The target is an Mrr-like N-terminal domain-containing restriction system protein from Mesorhizobium, with the sequence: MRTLEYDLIMPALKILADSEHPETGMTTAELAKKLREQIKPTAEDREPLQGRKDDRLSQVIRNLVSHRTLERRGLATYYKNPLTGRGHYRLTAMGNRTLSEARNDR

The starting binder is an antibody Fv: VH: QVQLVQSGAEVKKPGASVKVSCKAFGYTFTEFFIHWVRQAPGQGLEWVGWIYTAVGRTKYAQKFQGRVTMTRDTSISTAYMELSRLRSDDTAVYYCARILSLDNTVAFGVWGQGTMVTVSS VL: DIQMTQSPSSVSASVGDRVTIACRASQDISNLLNWYQQRPGKAPQLLIYAADKLHSGVPSRFSGSGSGTDFTLTINSLQPEDFATYYCQQSKSGPLTFGGGTKLEIK

The two are predicted to dock like this:
Amino acid sequence: MRTLEYDLIMPALKILADSEHPETGMTTAELAKKLREQIKPTAEDREPLQGRKDDRLSQVIRNLVSHRTLERRGLATYYKNPLTGRGHYRLTAMGNRTLSEARNDR
Amino acid sequence: QVQLVQSGAEVKKPGASVKVSCKAFGYTFTEFFIHWVRQAPGQGLEWVGWIYTAVGRTKYAQKFQGRVTMTRDTSISTAYMELSRLRSDDTAVYYCARILSLDNTVAFGVWGQGTMVTVSS
Amino acid sequence: DIQMTQSPSSVSASVGDRVTIACRASQDISNLLNWYQQRPGKAPQLLIYAADKLHSGVPSRFSGSGSGTDFTLTINSLQPEDFATYYCQQSKSGPLTFGGGTKLEIK
């Protein structure tokens, strides 16, 4: 019933593929924001976290980024933008193929 | 040295199609998109679209949607732009370009020499 | 779409002069503005990226400034090879858009 980190992978790939500049990717903060906007939370997802202002869904989204899940799976690369100092994710070729195969098979 | 080399000039009649090639040298072709930019005689620069060379995904400027097709052949490091149903106002130099580096500046640091496409009756 | 407006459309100047060219964005683009030089019959060449960063090999007489919506390209002590057309380009959002150009002519 609750959203798991695994459940965020395909939505994250779609967000990265549909980004304004998919060649250069988007910031980890932008990705997190768009995931929060697109995921429809369940009751369990909205459970408050002790000592924080946000909920379980927000924690799962932070975990996707902090665990480097997309990078560890070879679906996106992380780089630091030399002009802003901010971290970015950009889809790999594998990430793009994974998204395309899921769209075609379904 | 990074270089983009384009196919030669074309003369076409209205209603025909043209396909311009852009061969990449000196870098891993699949790491960067190829962008296409055109310039009508005496006019400014107009972005046409890009192709993600690794997978073939594309994005086109709205005014070209439905008339432009971008493809690539990774085995020869070559991108293509095809424009159909040509009209006289498609007369322009067509450039391929690559960004300088993978960052948010999206600055075109590498340009092909340009391909003149002339559409006349 | 973000519109880019350059001024002037042309300028006449002599070797040794200082010239400024303006570029205005229709909305805030931060520092995501690039400048190109195009000599007659040639492809554009990158001069400045991120508003004020000189591309490799560009002479120091070229400089850029600005942020937000208003940007300036300055050429100090014009040389014969600087007579060309100059374009700005925003990279804040797609579609990527260019200014209309400023033609720099010899007086």

The site comprises the target's E20–T24 loop, helical residues including A17, A93, N96 and R97, the strand residues Y79 and R90, and the loop residue L83. Binder residues are marked HC (heavy chain) or LC (light chain), target residues carry no prefix, and numbering runs sequentially along each chain. All structures and binding outcomes here are predicted, and none has been measured.

In the starting complex, HC F33 and HC W50 lie against P22, while E23 meets HC F33 and HC I99 and hydrogen-bonds to HC H35. HC V106 and the third LC hypervariable loop engage E20 and H21 between them, and CDR-H2 covers the helical residues. Each trial mutates the incumbent, the best design so far, and is judged against it.

In the first trial, HC I99Y/D103E is predicted to weaken binding. HC I99 originally rests against E23, whereas HC D103 only grazes T24, Y79 and N81. A tyrosine ring may crowd E23, but the variant cannot be placed reliably, and neither mutation is isolated.

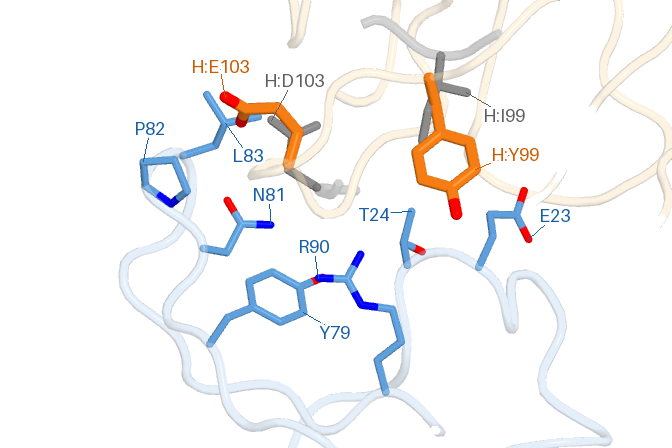
HC I99Y/D103E near E23, T24, Y79 and N81, with old side chains in gray, new ones in orange and target residues in blue. These views use one predicted model apiece and draw its polar contacts as dashes; the description keeps to bonds found in a majority of the models.

HC V55F is computed to be favorable and becomes the incumbent. The CDR-H2 valine contacts A93 and N96; phenylalanine keeps both and reaches R97, plausibly because its ring covers more of the helix surface. Elsewhere, HC D103 settles against L83.

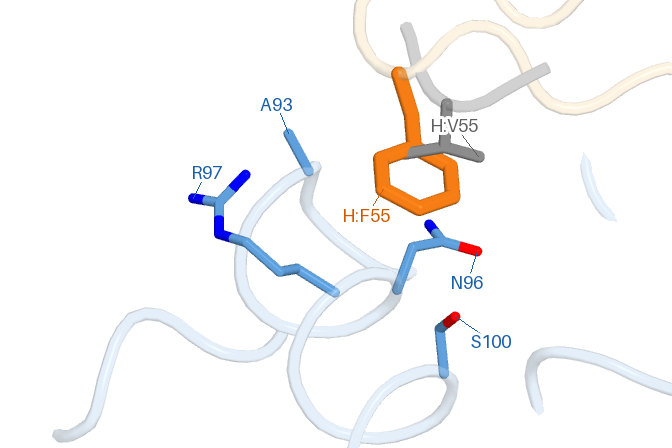
HC V55F beside A93, N96, R97 and S100.

With HC F55H/I99R, the modelled interface deteriorates sharply. Polar side chains replace the phenyl ring on the helix and the CDR-H3 isoleucine beside E23, and no dependable arrangement emerges. Arginine could in principle pair with E23, but opposite charge is not enough in this combination.

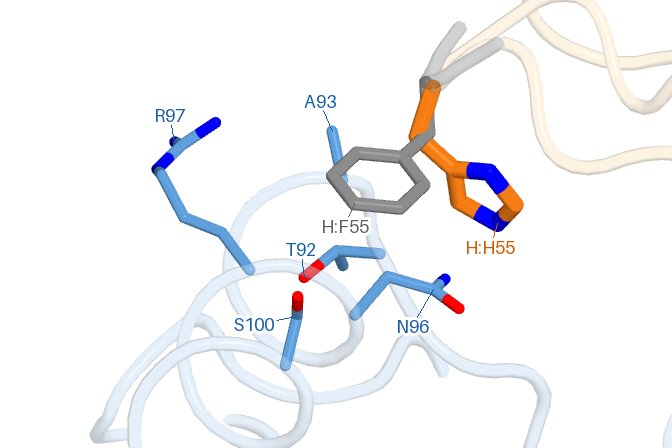
HC F55H, laid onto the earlier design's pose, with A93, N96 and R97.

HC Y52T/V106N is a much poorer predicted binder. In the incumbent, HC Y52 hydrogen-bonds to the backbone of L91 and A93 and leans on T92 and N96, while HC V106 touches H21. The variant's geometry is uncertain, so threonine's shorter reach and asparagine's polarity both remain possible causes.

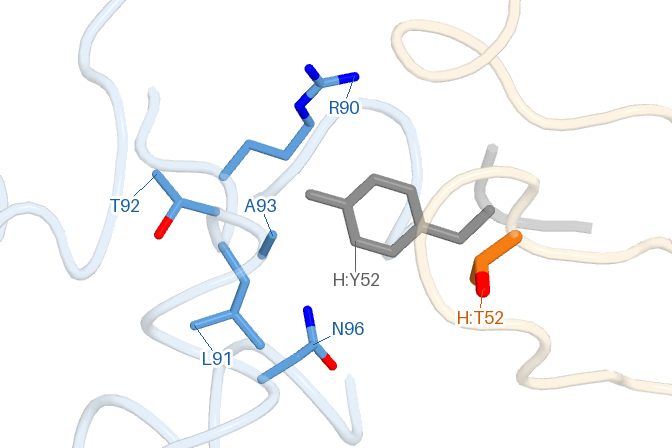
HC Y52T with L91, T92, A93 and N96.

The pair HC R57K/LC S93D is predicted to destabilize the complex. HC R57, in CDR-H2, lies against A17 and hydrogen-bonds to its backbone, and LC S93, in CDR-L3, contacts E20. The new contacts are unresolved, but lysine may lack the necessary hydrogen-bonding geometry, and aspartate may repel E20.

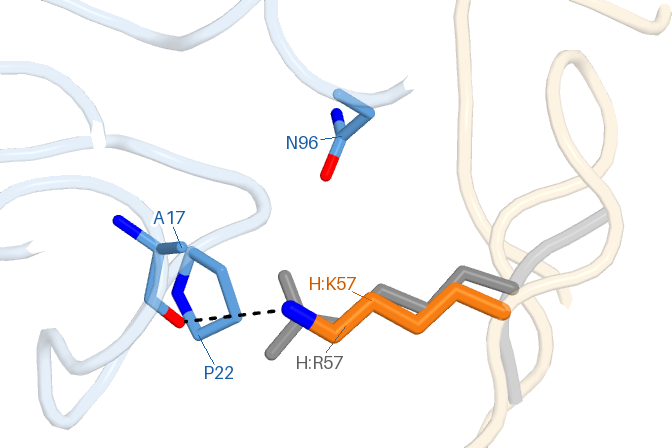
HC R57K near A17, P22 and N96.

LC K53Y leaves predicted binding essentially unchanged and is not retained. In CDR-L2, tyrosine rests on L83, which lysine only brushes. HC D103 shifts from L83 to P82 and HC N104 gains a hydrogen bond to N81, while HC F55 loses A93, suggesting an exchange of contacts with little net benefit.

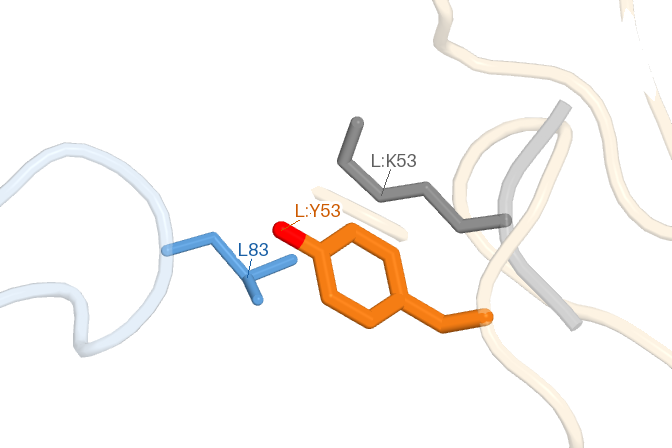
LC K53Y beside L83.

HC F33R/D103H is computed to be strongly unfavorable. HC F33, in CDR-H1, covers P22 and E23 and forms a backbone hydrogen bond with the latter, while HC D103 touches L83. Aromatic rings sit well against proline, so losing that contact is a plausible cost, although the double mutant yields no reliable structure to confirm it.

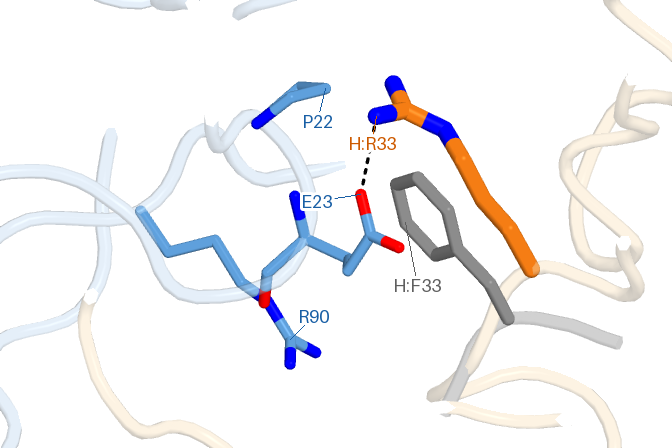
HC F33R with P22, E23 and R90.

HC F33V/R57F is predicted to weaken binding greatly. Valine offers P22 and E23 less surface than the ring does, and a phenylalanine side chain cannot donate arginine's hydrogen bond to A17. Either loss could explain why the model finds no convincing placement.

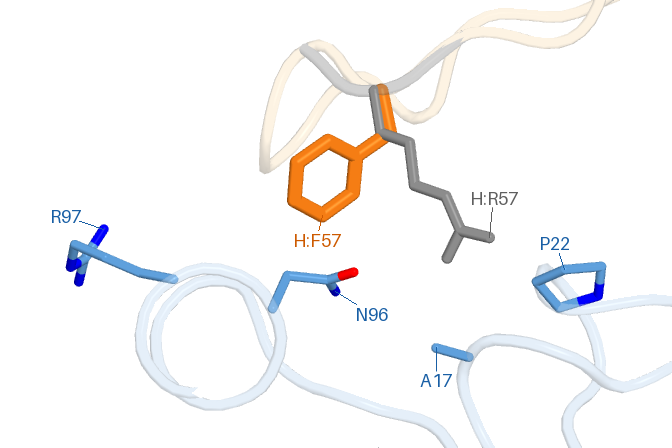
HC R57F, laid onto the earlier design's pose, with A17, P22, N96 and R97.

HC R57V alone gives a far poorer predicted binder, again without a well-defined complex. This trial isolates the position. Valine is short and has no side-chain donor, which suggests that arginine's reach to the A17 backbone is important.

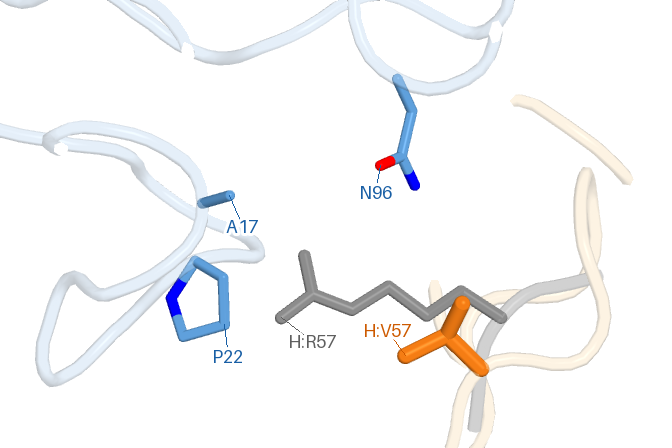
HC R57V near A17, P22 and N96.

For HC T30D/F55E, the prediction is a severely destabilized complex. HC T30, in CDR-H1, scarcely reaches R90, whereas HC F55 lies across A93, N96 and R97. The new contacts cannot be assigned, but burying a carboxylate against the helix may cost more than any attraction to R97 repays.

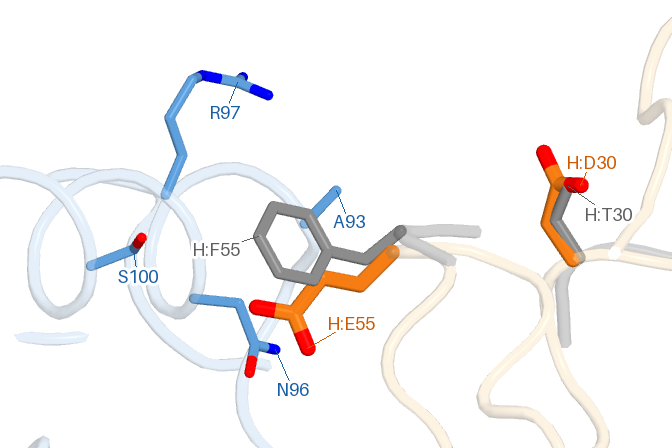
HC T30D/F55E, laid onto the earlier design's pose, with A93, N96, R97 and S100.

HC Y52N/D103R is computed to be unfavorable. Asparagine gives up tyrosine's hydrogen bonds to the L91 and A93 backbone and only skims N96, while HC position 103 trades L83 for Y79. HC R57 gains a salt bridge to D18 but approaches the target's like-charged R103, and LC K92 gains a backbone hydrogen bond to H21. The contacts of HC E31 with R90, HC F55 with R97 and HC L102 with Y79 disappear, and together the losses may outweigh the gains.

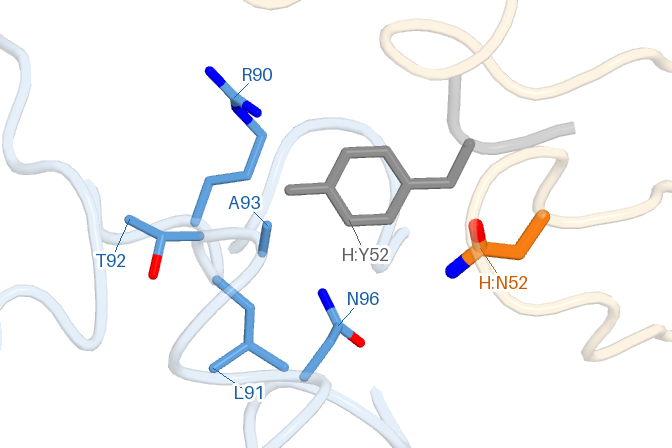
HC Y52N with R90, L91, T92, A93 and N96.

With HC D103Q/LC G94I, the modelled interface improves, and both mutations join HC V55F in the incumbent. The CDR-H3 glutamine lies against Y79 in place of L83 and makes a backbone hydrogen bond to N81. In CDR-L3, isoleucine preserves glycine's backbone hydrogen bond to E20 and adds side-chain contact with E20 and H21, while LC K92 gains a backbone hydrogen bond to H21. The added packing at either site could account for the gain.

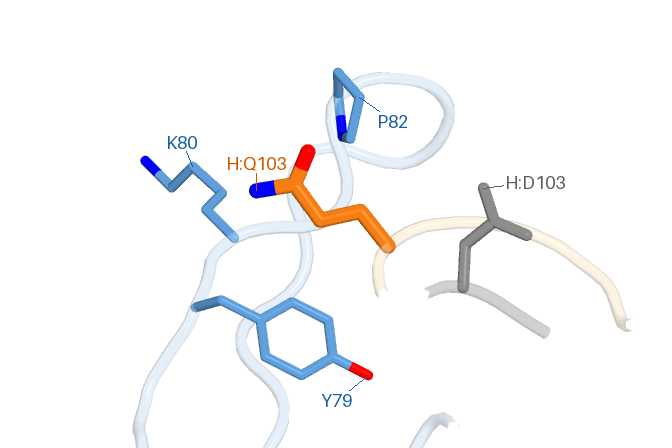
HC D103Q, with the old binder laid onto the new pose, beside Y79, K80 and P82.

HC Y52N/R57N is a poorer predicted binder. The incumbent's tyrosine touches N96 and hydrogen-bonds to the A93 backbone, and its arginine bonds to the A17 backbone. Neither asparagine holds a persistent contact, probably because both fall short of those partners.

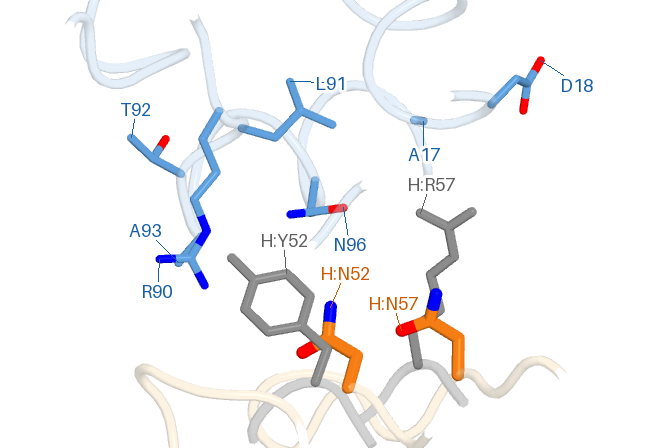
HC Y52N/R57N with A17, D18, A93 and N96.

HC Y52N/F55V is predicted to strengthen binding and is carried forward. Asparagine hydrogen-bonds to N96, replacing tyrosine's bond to the A93 backbone, valine keeps the contacts with N96 and R97, and HC A54 now meets A93. HC R57 gains a salt bridge to D18, though close to R103, and HC E31 loses its backbone hydrogen bond to R90. Both earlier trials containing HC Y52N retain HC F55, so the two smaller residues may fit the helix better together, although other differences between those variants leave this uncertain.

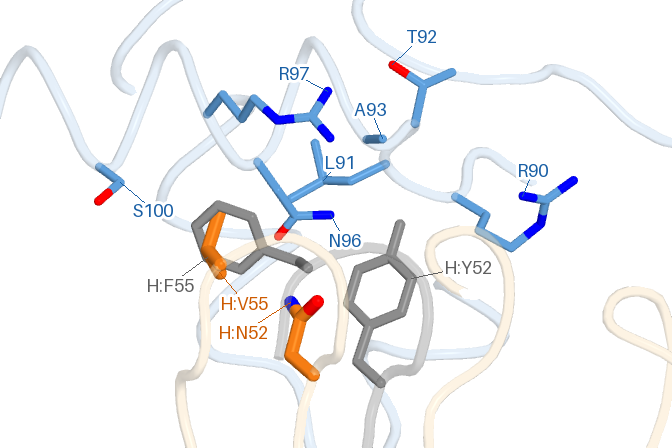
HC Y52N/F55V with A93, N96, R97 and S100.

HC I99H/LC I94S is computed to be highly unfavorable. The HC isoleucine contacts E23 and the LC isoleucine covers E20 and H21, so both mutations remove hydrocarbon surface from the same target loop. This is a likely cost, but there is no trustworthy model of the variant and the two effects cannot be separated.

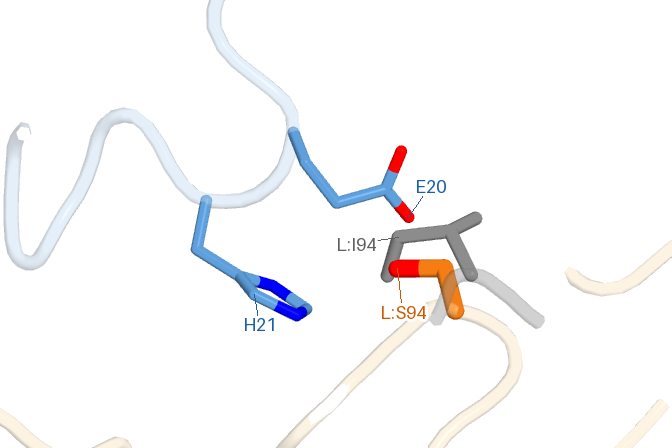
LC I94S beside E20 and H21.

The best design overall carries HC Y52N/D103Q and LC G94I, with HC position 55 back at valine. It is a far better predicted binder than the start, and its interface is modelled with moderate confidence. Its sequence is: VH: QVQLVQSGAEVKKPGASVKVSCKAFGYTFTEFFIHWVRQAPGQGLEWVGWINTAVGRTKYAQKFQGRVTMTRDTSISTAYMELSRLRSDDTAVYYCARILSLQNTVAFGVWGQGTMVTVSS VL: DIQMTQSPSSVSASVGDRVTIACRASQDISNLLNWYQQRPGKAPQLLIYAADKLHSGVPSRFSGSGSGTDFTLTINSLQPEDFATYYCQQSKSIPLTFGGGTKLEIK

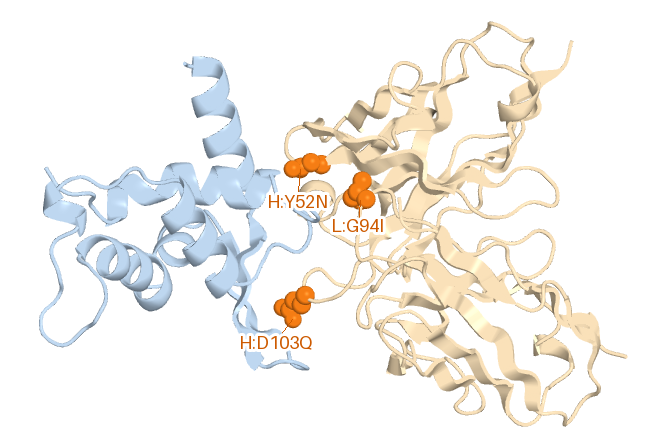
The whole final complex, with the target in pale blue, the binder in pale orange and the side chains that differ from the start as orange spheres.

Against this target, the predictions favor a binder that surrounds E20–E23 with nonpolar side chains: aromatics at HC 33 and HC 50 against P22, isoleucine at HC 99 against E23, and branched aliphatics at HC 106 and LC 94 around H21. Hydrogen bonds from HC H35 and the CDR-L3 backbone supplement this packing. They also favor arginine at HC 57, reaching A17 and D18, and glutamine at HC 103 against Y79, at least alongside LC I94. On the helix bearing N96, HC 52 and HC 55 are best chosen together: phenylalanine at HC 55 suits tyrosine at HC 52, while asparagine at HC 52 with valine at HC 55 ranks higher in the final background.

The predictions most directly disfavor replacing HC R57 with a short nonpolar residue. Variants that remove the ring at HC 33, put polar or charged residues at HC 55, or put larger, more polar ones at HC 99 also fare poorly, although that evidence comes entirely from paired mutations.